Scientist: We have a nanobody against a hemerythrin-like domain-containing protein from a Gammaproteobacteria bacterium.

Target: MAYFKWEADLDVYVEKMNDQHKHLIGLMETLYQVNESGSGKEAVIDAVKNLMDYVVIHFRDEEAHMEAINFHGVEAHKQIHQHLLDDLNKFAKDFVVGDEKKLSGEFMAFLSLWINVHIVAIDTKYSADD

Starting nanobody: EVQLVESGGGLVQAGGSLRLSCAASGFTGGLLMSYWYRQAPGKEREWVAAIDPGDYEAYADSVKGRFTISRDNSKNTVYLQMNSLKPEDTAVYYCNVDILIRRYRSGDYWGQGTQVTVSS

Backbone model:
């Protein structure tokens, strides 16, 4: 059973964003499986990098969509996106230089919270009039 | 029925401080994105600050370093601590809160506003 899984209730009714959310969920599941399997620190680092690279693309595309629909909260979301990216970058750097061989349960819980909060709190704004 | 009650506005001298509150009630879910906006007479409404459920904060350039947004999930309340107030901060302040209605759906709600007046 997948730890991170797409469900129909995550649908934000924008095909491009749904496709990107599915890809994000897939990258998070890969990270979880690599982290739990004992595949080694380099494999965990690679999975984190893949996730972070895609998060940058997703946030950029999401912000462009928010601008296109004149969403009132676009500037707030841009700042929050950047703060999250900064925290993820710092965590990744600390993990690379540190002695730990796998990501902590606390960090994995943070990622799980973030995906749920991001889709519900931020991305469902594309569903007008609900 | 969902209700938002803003409070904490008033008259304050320049350099002073106020703390605004936006208390949400009438629902069983939680607060999602929360925003503060303001509107001065004759001007368009402008965004001031925001906080997400993970406590990431965002601020308009004009208030960075002076205003702090925060929240208390146990009270479903969002706060705006306003320090070093200037006459140009005079406005009606509005909270806008996304409230979880069901599993992956939210409702967007606005308060009626609270007046902040900063005298020089």
């Amino acid at each position: 059973m997948a730890y991170f899984k797409w469900e129909a209730d995550l649908d934000v009714y924008v095909e491009k964003m749904n496709d990107q959310h599915k890809h994000l969920i897939g990258l998070m599941e890969t990270l979880y499986q690599v982290n739990e399997s004992g595949s080694g620190k380099e494999a965990v680092i690679d999975a984190v990098k893949n996730l972070m690279d895609y998060v940058v693309i997703h946030f950029r595309d999401e912000e462009a969509h928010m601008e296109a629909i004149n969403f009132h909260g676009v500037e707030a979301h841009k700042q929050i996106h950047q703060h999250l990216l900064d925290d993820l970058n710092k965590f990744a750097k600390d993990f690379v230089v540190g002695d730990e061989k796998k990501l902590s349960g606390e960090f994995m819980a943070f990622l799980s919270l973030w995906i749920n909060v991001h889709i519900v709190a931020i991305d469902t704004k594309y569903s007008a009039d609900d | 029925e969902v209700q938002l009650v803003e409070s904490g506005g008033g008259l304050v001298q320049a350099g002073g401080s106020l703390r605004l509150s936006c208390a949400a009630s009438g629902f069983t879910g939680g607060l999602l994105m929360s925003y503060w906006y303001r509107q001065a007479p004759g001007k368009e409404r402008e965004w001031v600050a925001a906080i997400d459920p993970g406590d990431y904060e965002a601020y308009a350039d004009s208030v960075k370093g002076r205003f702090t947004i925060s929240r208390d999930n146990s009270k479903n309340t969002v706060y705006l601590q306003m320090n070093s107030l200037k006459p140009e901060d005079t406005a009606v302040y509005y909270c806008n809160v996304d409230i979880l209605i069901r599993r992956y759906r939210s409702g967007d709600y606005w308060g009626q506003g609270t007046q902040v007046t900063v005298s020089s």

How does it sit?

Colleague: Mostly against helices. Numbering each chain sequentially, CDR2's Y56 lies on target I80, H83 and L84 and hydrogen-bonds to D87. CDR1's Y35 bonds to target H77, framework Y37 and W47 meet target H72, E75 and A76, and CDR3 reaches target D9, L10 and K125. All structures and outcomes here are computed, not measured.

Scientist: What do Y59F in CDR2 and Y104H in CDR3 do?

Colleague: The modelled interface improves, and both swaps enter the baseline. Binder 59 bonds to target Q79 through its backbone, which needs no hydroxyl. H104 gives up the tyrosine's packing on target D9 and L10, so the contacts don't explain the gain.

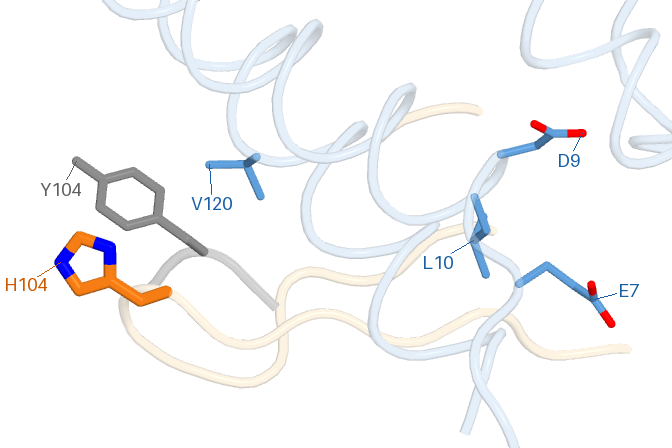
Y104H near target E7, D9, L10 and V120, with the old side chain gray, the new one orange and target residues blue. Here and below, any dashes link polar atoms that lie close in one sampled model; the text goes by what most predictions agree on, which may be fewer bonds.

Scientist: And A50M in CDR2 with N96T in CDR3?

Colleague: That mutant scores below the baseline. A50 only grazes target A76, whereas methionine presses on A76, Q79 and I80. T96 loses a faint contact with target H72. The pose shifts and binder Y35 loses its bond to target H77, so the methionine may be crowding the interface.

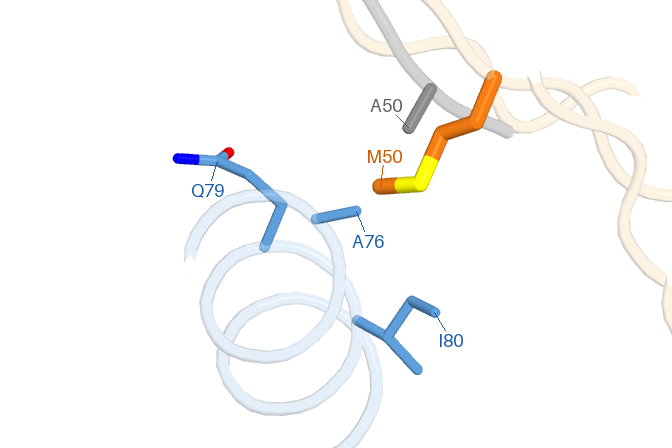
A50M beside target A76, Q79 and I80.

Scientist: What about N96I and S106D, both in CDR3?

Colleague: Predicted binding is essentially unchanged, so the baseline stays. Isoleucine skims target H72 as asparagine does. The pose shifts, and S106's hydrogen bond to target T124 disappears, while binder D108 gains one to target H72, perhaps compensating.

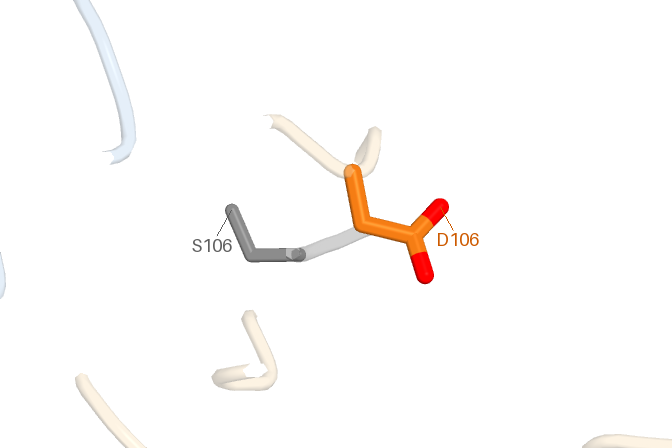
S106D, with the old binder laid onto the new pose and no target residue close enough to draw.

Scientist: Suppose we combine L32I in CDR1 with D52Y and P53E in CDR2.

Colleague: Predicted affinity falls sharply. I32 and Y52 both gain packing on target V117, but D52's hydrogen bond to target W114 is gone. P53 rests on that same valine, while glutamate hardly engages it. Bringing a charge to this greasy patch may be costly, though no swap is isolated.

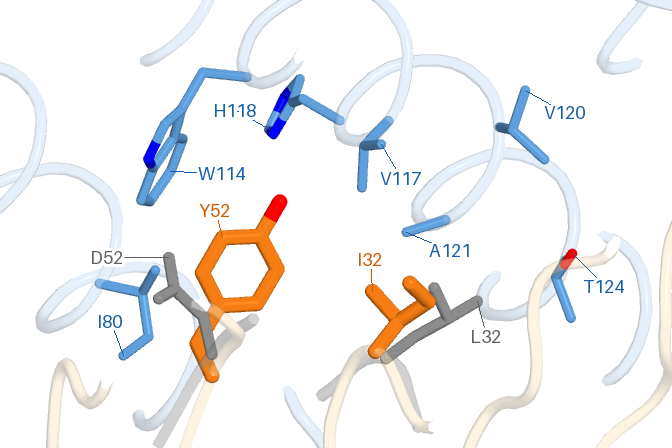
D52Y and L32I among target I80, W114, V117, V120 and A121.

Scientist: How about G30R in CDR1, with F59Y?

Colleague: It scores level with the baseline and isn't kept. Neither glycine nor arginine at binder 30 holds a target contact, and the restored tyrosine makes the same backbone bond to target Q79.

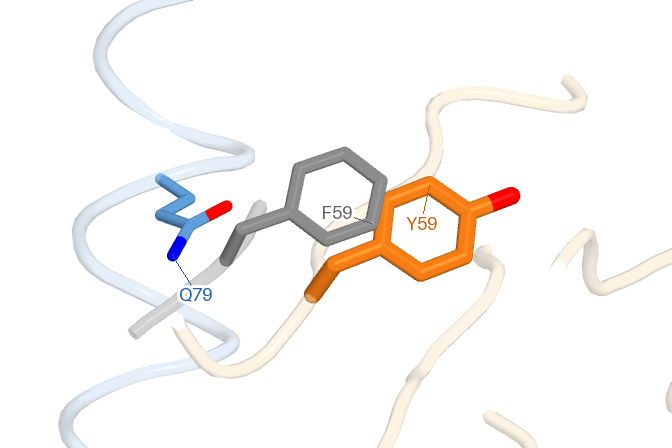
F59Y next to target Q79.

Scientist: And D52K, Y56T and F59Y, all in CDR2?

Colleague: The modelled interface deteriorates badly, and no reliable pose emerges. Lysine reverses the charge of the aspartate that bonds to target W114. Threonine is probably too short to replace Y56, which spans target I80, H83, L84 and F110 and bonds to D87. Either could be responsible.

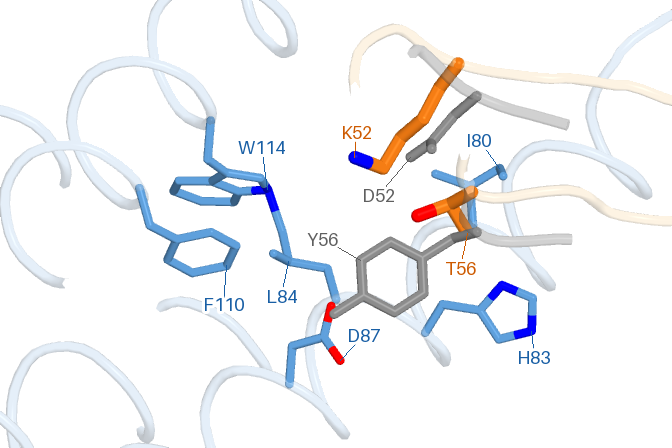
Y56T and D52K with target I80, H83, L84, D87, F110 and W114.

Scientist: What does G54L do alone, in CDR2?

Colleague: Predicted affinity rises, and L54 joins the baseline. Glycine makes no lasting contact, but leucine settles against target L113 and W114. Binder Y56 loses touch with target F110, while L32 gains packing on target V120 and D98 on T124. The likely benefit is covering an exposed hydrophobic patch.

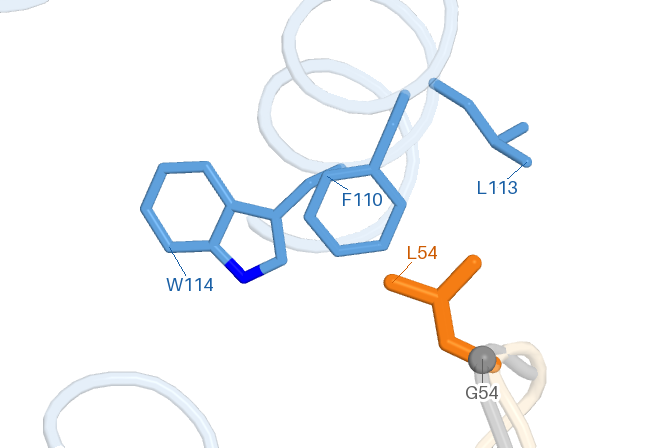
G54L near target F110, L113 and W114.

Scientist: Then F59Y with R105P in CDR3?

Colleague: Predicted binding stays about the same, so neither is adopted. Y59 keeps the backbone bond. Proline lies against target V120, D123 and T124, where arginine has no stable contact, but binder D98 loses its hold on T124. That may be an even trade.

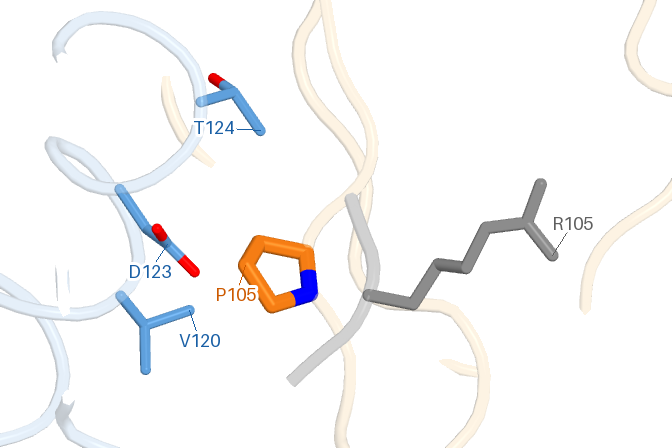
R105P beside target V120, D123 and T124.

Scientist: What happens with L100R, I101R and D108E in CDR3?

Colleague: Predicted affinity hardly moves, and the baseline stands. R100 leans on target V120 more than leucine does, binder 101 stays out of contact, and E108 brushes target H72 just as aspartate does. Neither new arginine finds a salt bridge.

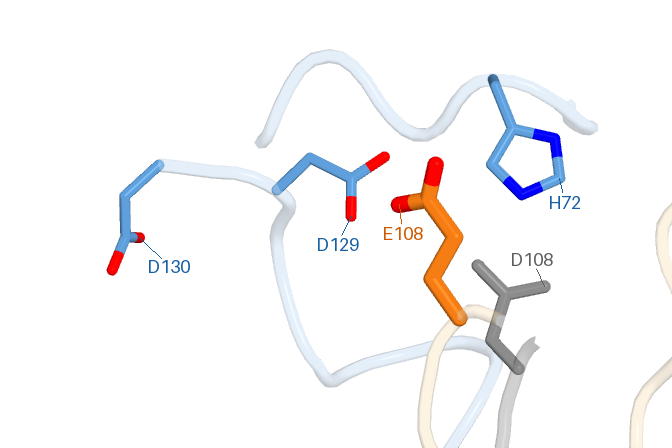
D108E with target H72, D129 and D130.

Scientist: And D98Q, G107S and D108E, in the same loop?

Colleague: This mutant scores above the baseline, and all three swaps carry forward. Q98 keeps the aspartate's bond to target T124 and adds packing and a hydrogen bond at A121's backbone, plausibly because it is longer and its amide can donate. S107 lightly touches T124, which glycine doesn't. E108 now bonds to target H72 and packs on T124, and binder R105 reaches the backbone of target D9 and D11. E108 makes no such bond in the previous mutant, so its role may depend on its neighbours.

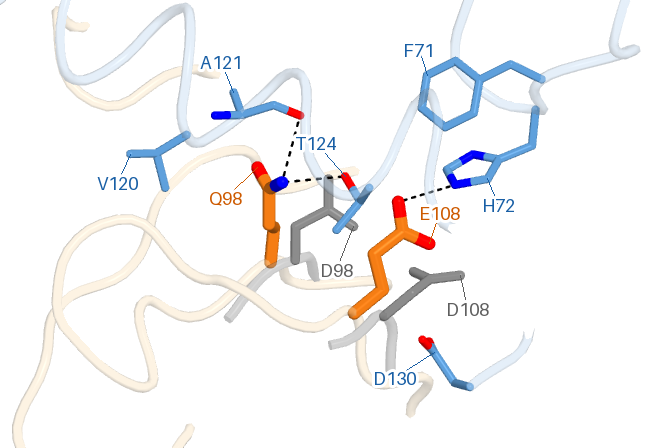
D98Q and D108E among target H72, V120, A121 and T124.

Scientist: What about L32F, Y56W and S106L, one in each CDR?

Colleague: Predicted binding is greatly reduced. F32 adds target A121 to leucine's contact with V120, while binder Q98 loses its grip on A121. W56 reaches target F110 and W114 but drops the bond to D87. L106 packs on target T124, giving up serine's bonds to V120 and D123. Extra hydrophobic bulk apparently cannot repay those lost hydrogen bonds.

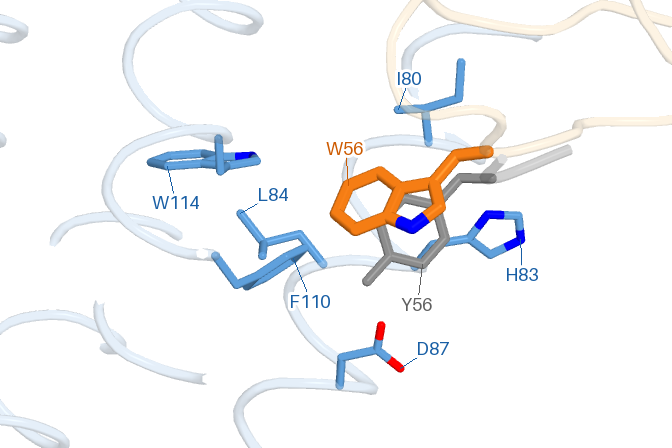
Y56W against target I80, H83, L84, D87, F110 and W114.

Scientist: And Y35R, Y56L and S107G?

Colleague: It scores far below the baseline, with no dependable pose to inspect. Binder Y35 normally covers target H72, G73 and A76 and bonds to H77, and a flexible, charged arginine may fit there poorly. L56 has no hydroxyl for target D87. Losing both tyrosines probably matters more than losing S107's light touch on target T124.

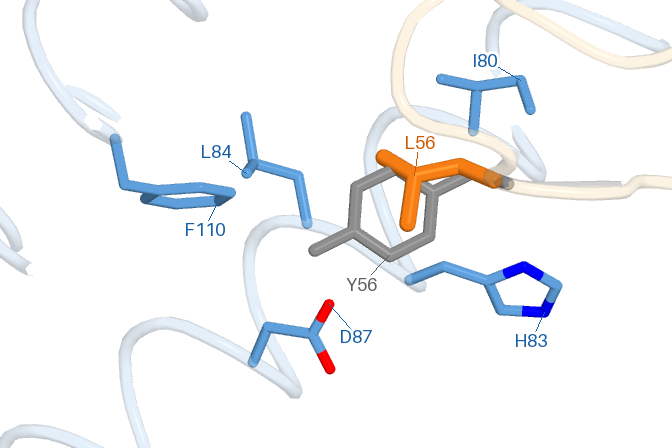
Y56L with target I80, H83, L84, D87 and F110.

Scientist: How do R105K and S107R fare?

Colleague: Predicted affinity is about equal, and they aren't kept. R105 bonds to target Y13 and the backbone of D9 and D11, whereas lysine merely grazes V120 and D123. R107 stays as marginal at target T124 as serine. R105's bonds therefore seem dispensable.

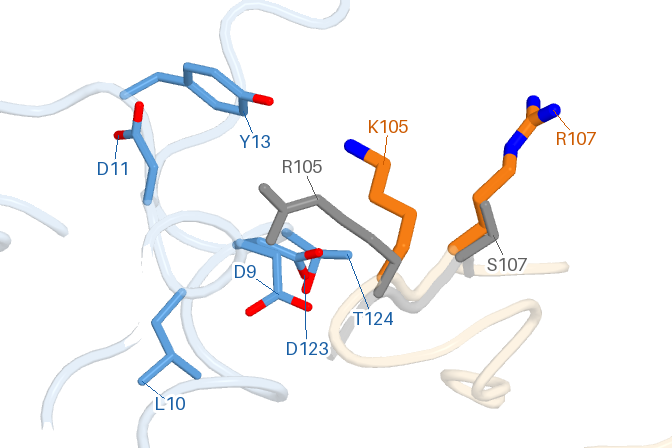
R105K and S107R near target D9, D11, Y13, D123 and T124.

Scientist: What about Y35L with Y56I?

Colleague: Predicted affinity is lower. L35 retains only a faint contact with target A76 and loses the H77 bond. I56 still packs on target I80, H83 and L84 but no longer reaches D87. Aliphatic side chains seem to supply only part of what these tyrosines offer, though their separate costs are unknown.

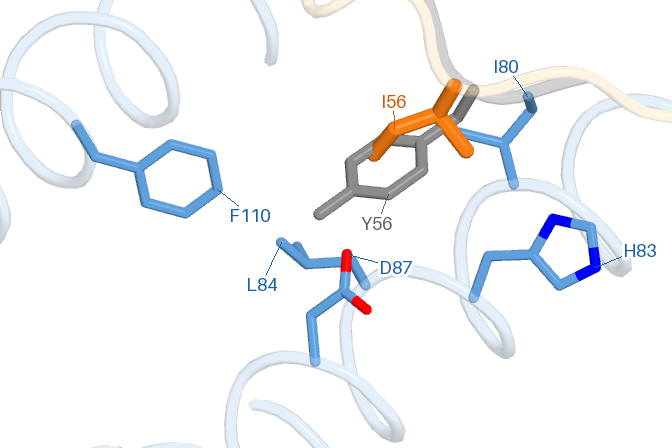
Y56I beside target I80, H83, L84, D87 and F110.

Scientist: And A50W by itself?

Colleague: The modelled interface deteriorates severely, leaving no credible pose. Alanine sits just at target A76, and tryptophan probably cannot fit against that helix. This agrees with the shifted pose in the methionine mutant.

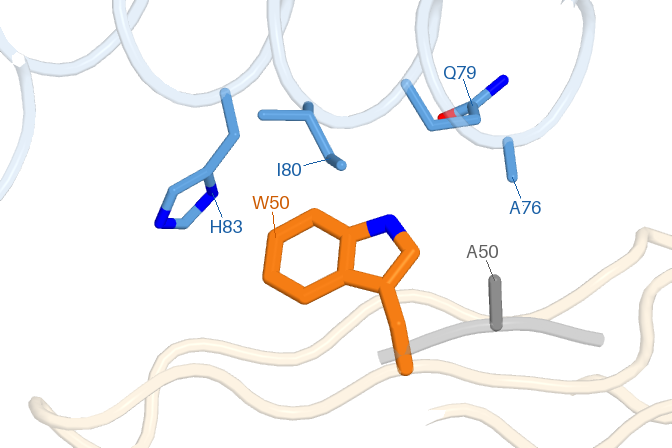
A50W with target A76, Q79, I80 and H83.

Scientist: Which design comes out best overall?

Colleague: The one carrying G54L, Y59F, D98Q, Y104H, G107S and D108E. Its predicted binding is much improved over the start, and its interface is modelled with confidence.

Final nanobody: EVQLVESGGGLVQAGGSLRLSCAASGFTGGLLMSYWYRQAPGKEREWVAAIDPLDYEAFADSVKGRFTISRDNSKNTVYLQMNSLKPEDTAVYYCNVQILIRRHRSSEYWGQGTQVTVSS

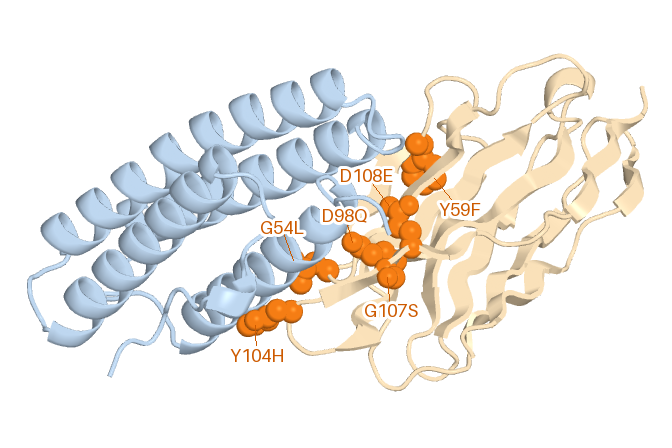
The whole final complex, with the target pale blue, the binder pale orange and side chains that differ from the start as orange spheres.

Scientist: So what does this target want from a binder?

Colleague: The predictions favor tyrosines at binder 35 and 56, each packing its ring while bonding to target H77 or D87, respectively. They favor leucine at 54 against target L113 and W114, the clearest single gain, with D52 and P53 retained nearby. In CDR3, they favor polar reach: Q98 toward target A121 and T124 and E108 toward H72, supported only as a set with S107. Binder 59 takes either phenylalanine or tyrosine, and 30, 100, 101 and 105 appear tolerant. The predictions argue against bulk at 50, and against trading the tyrosines' hydrogen bonds for hydrophobic packing alone.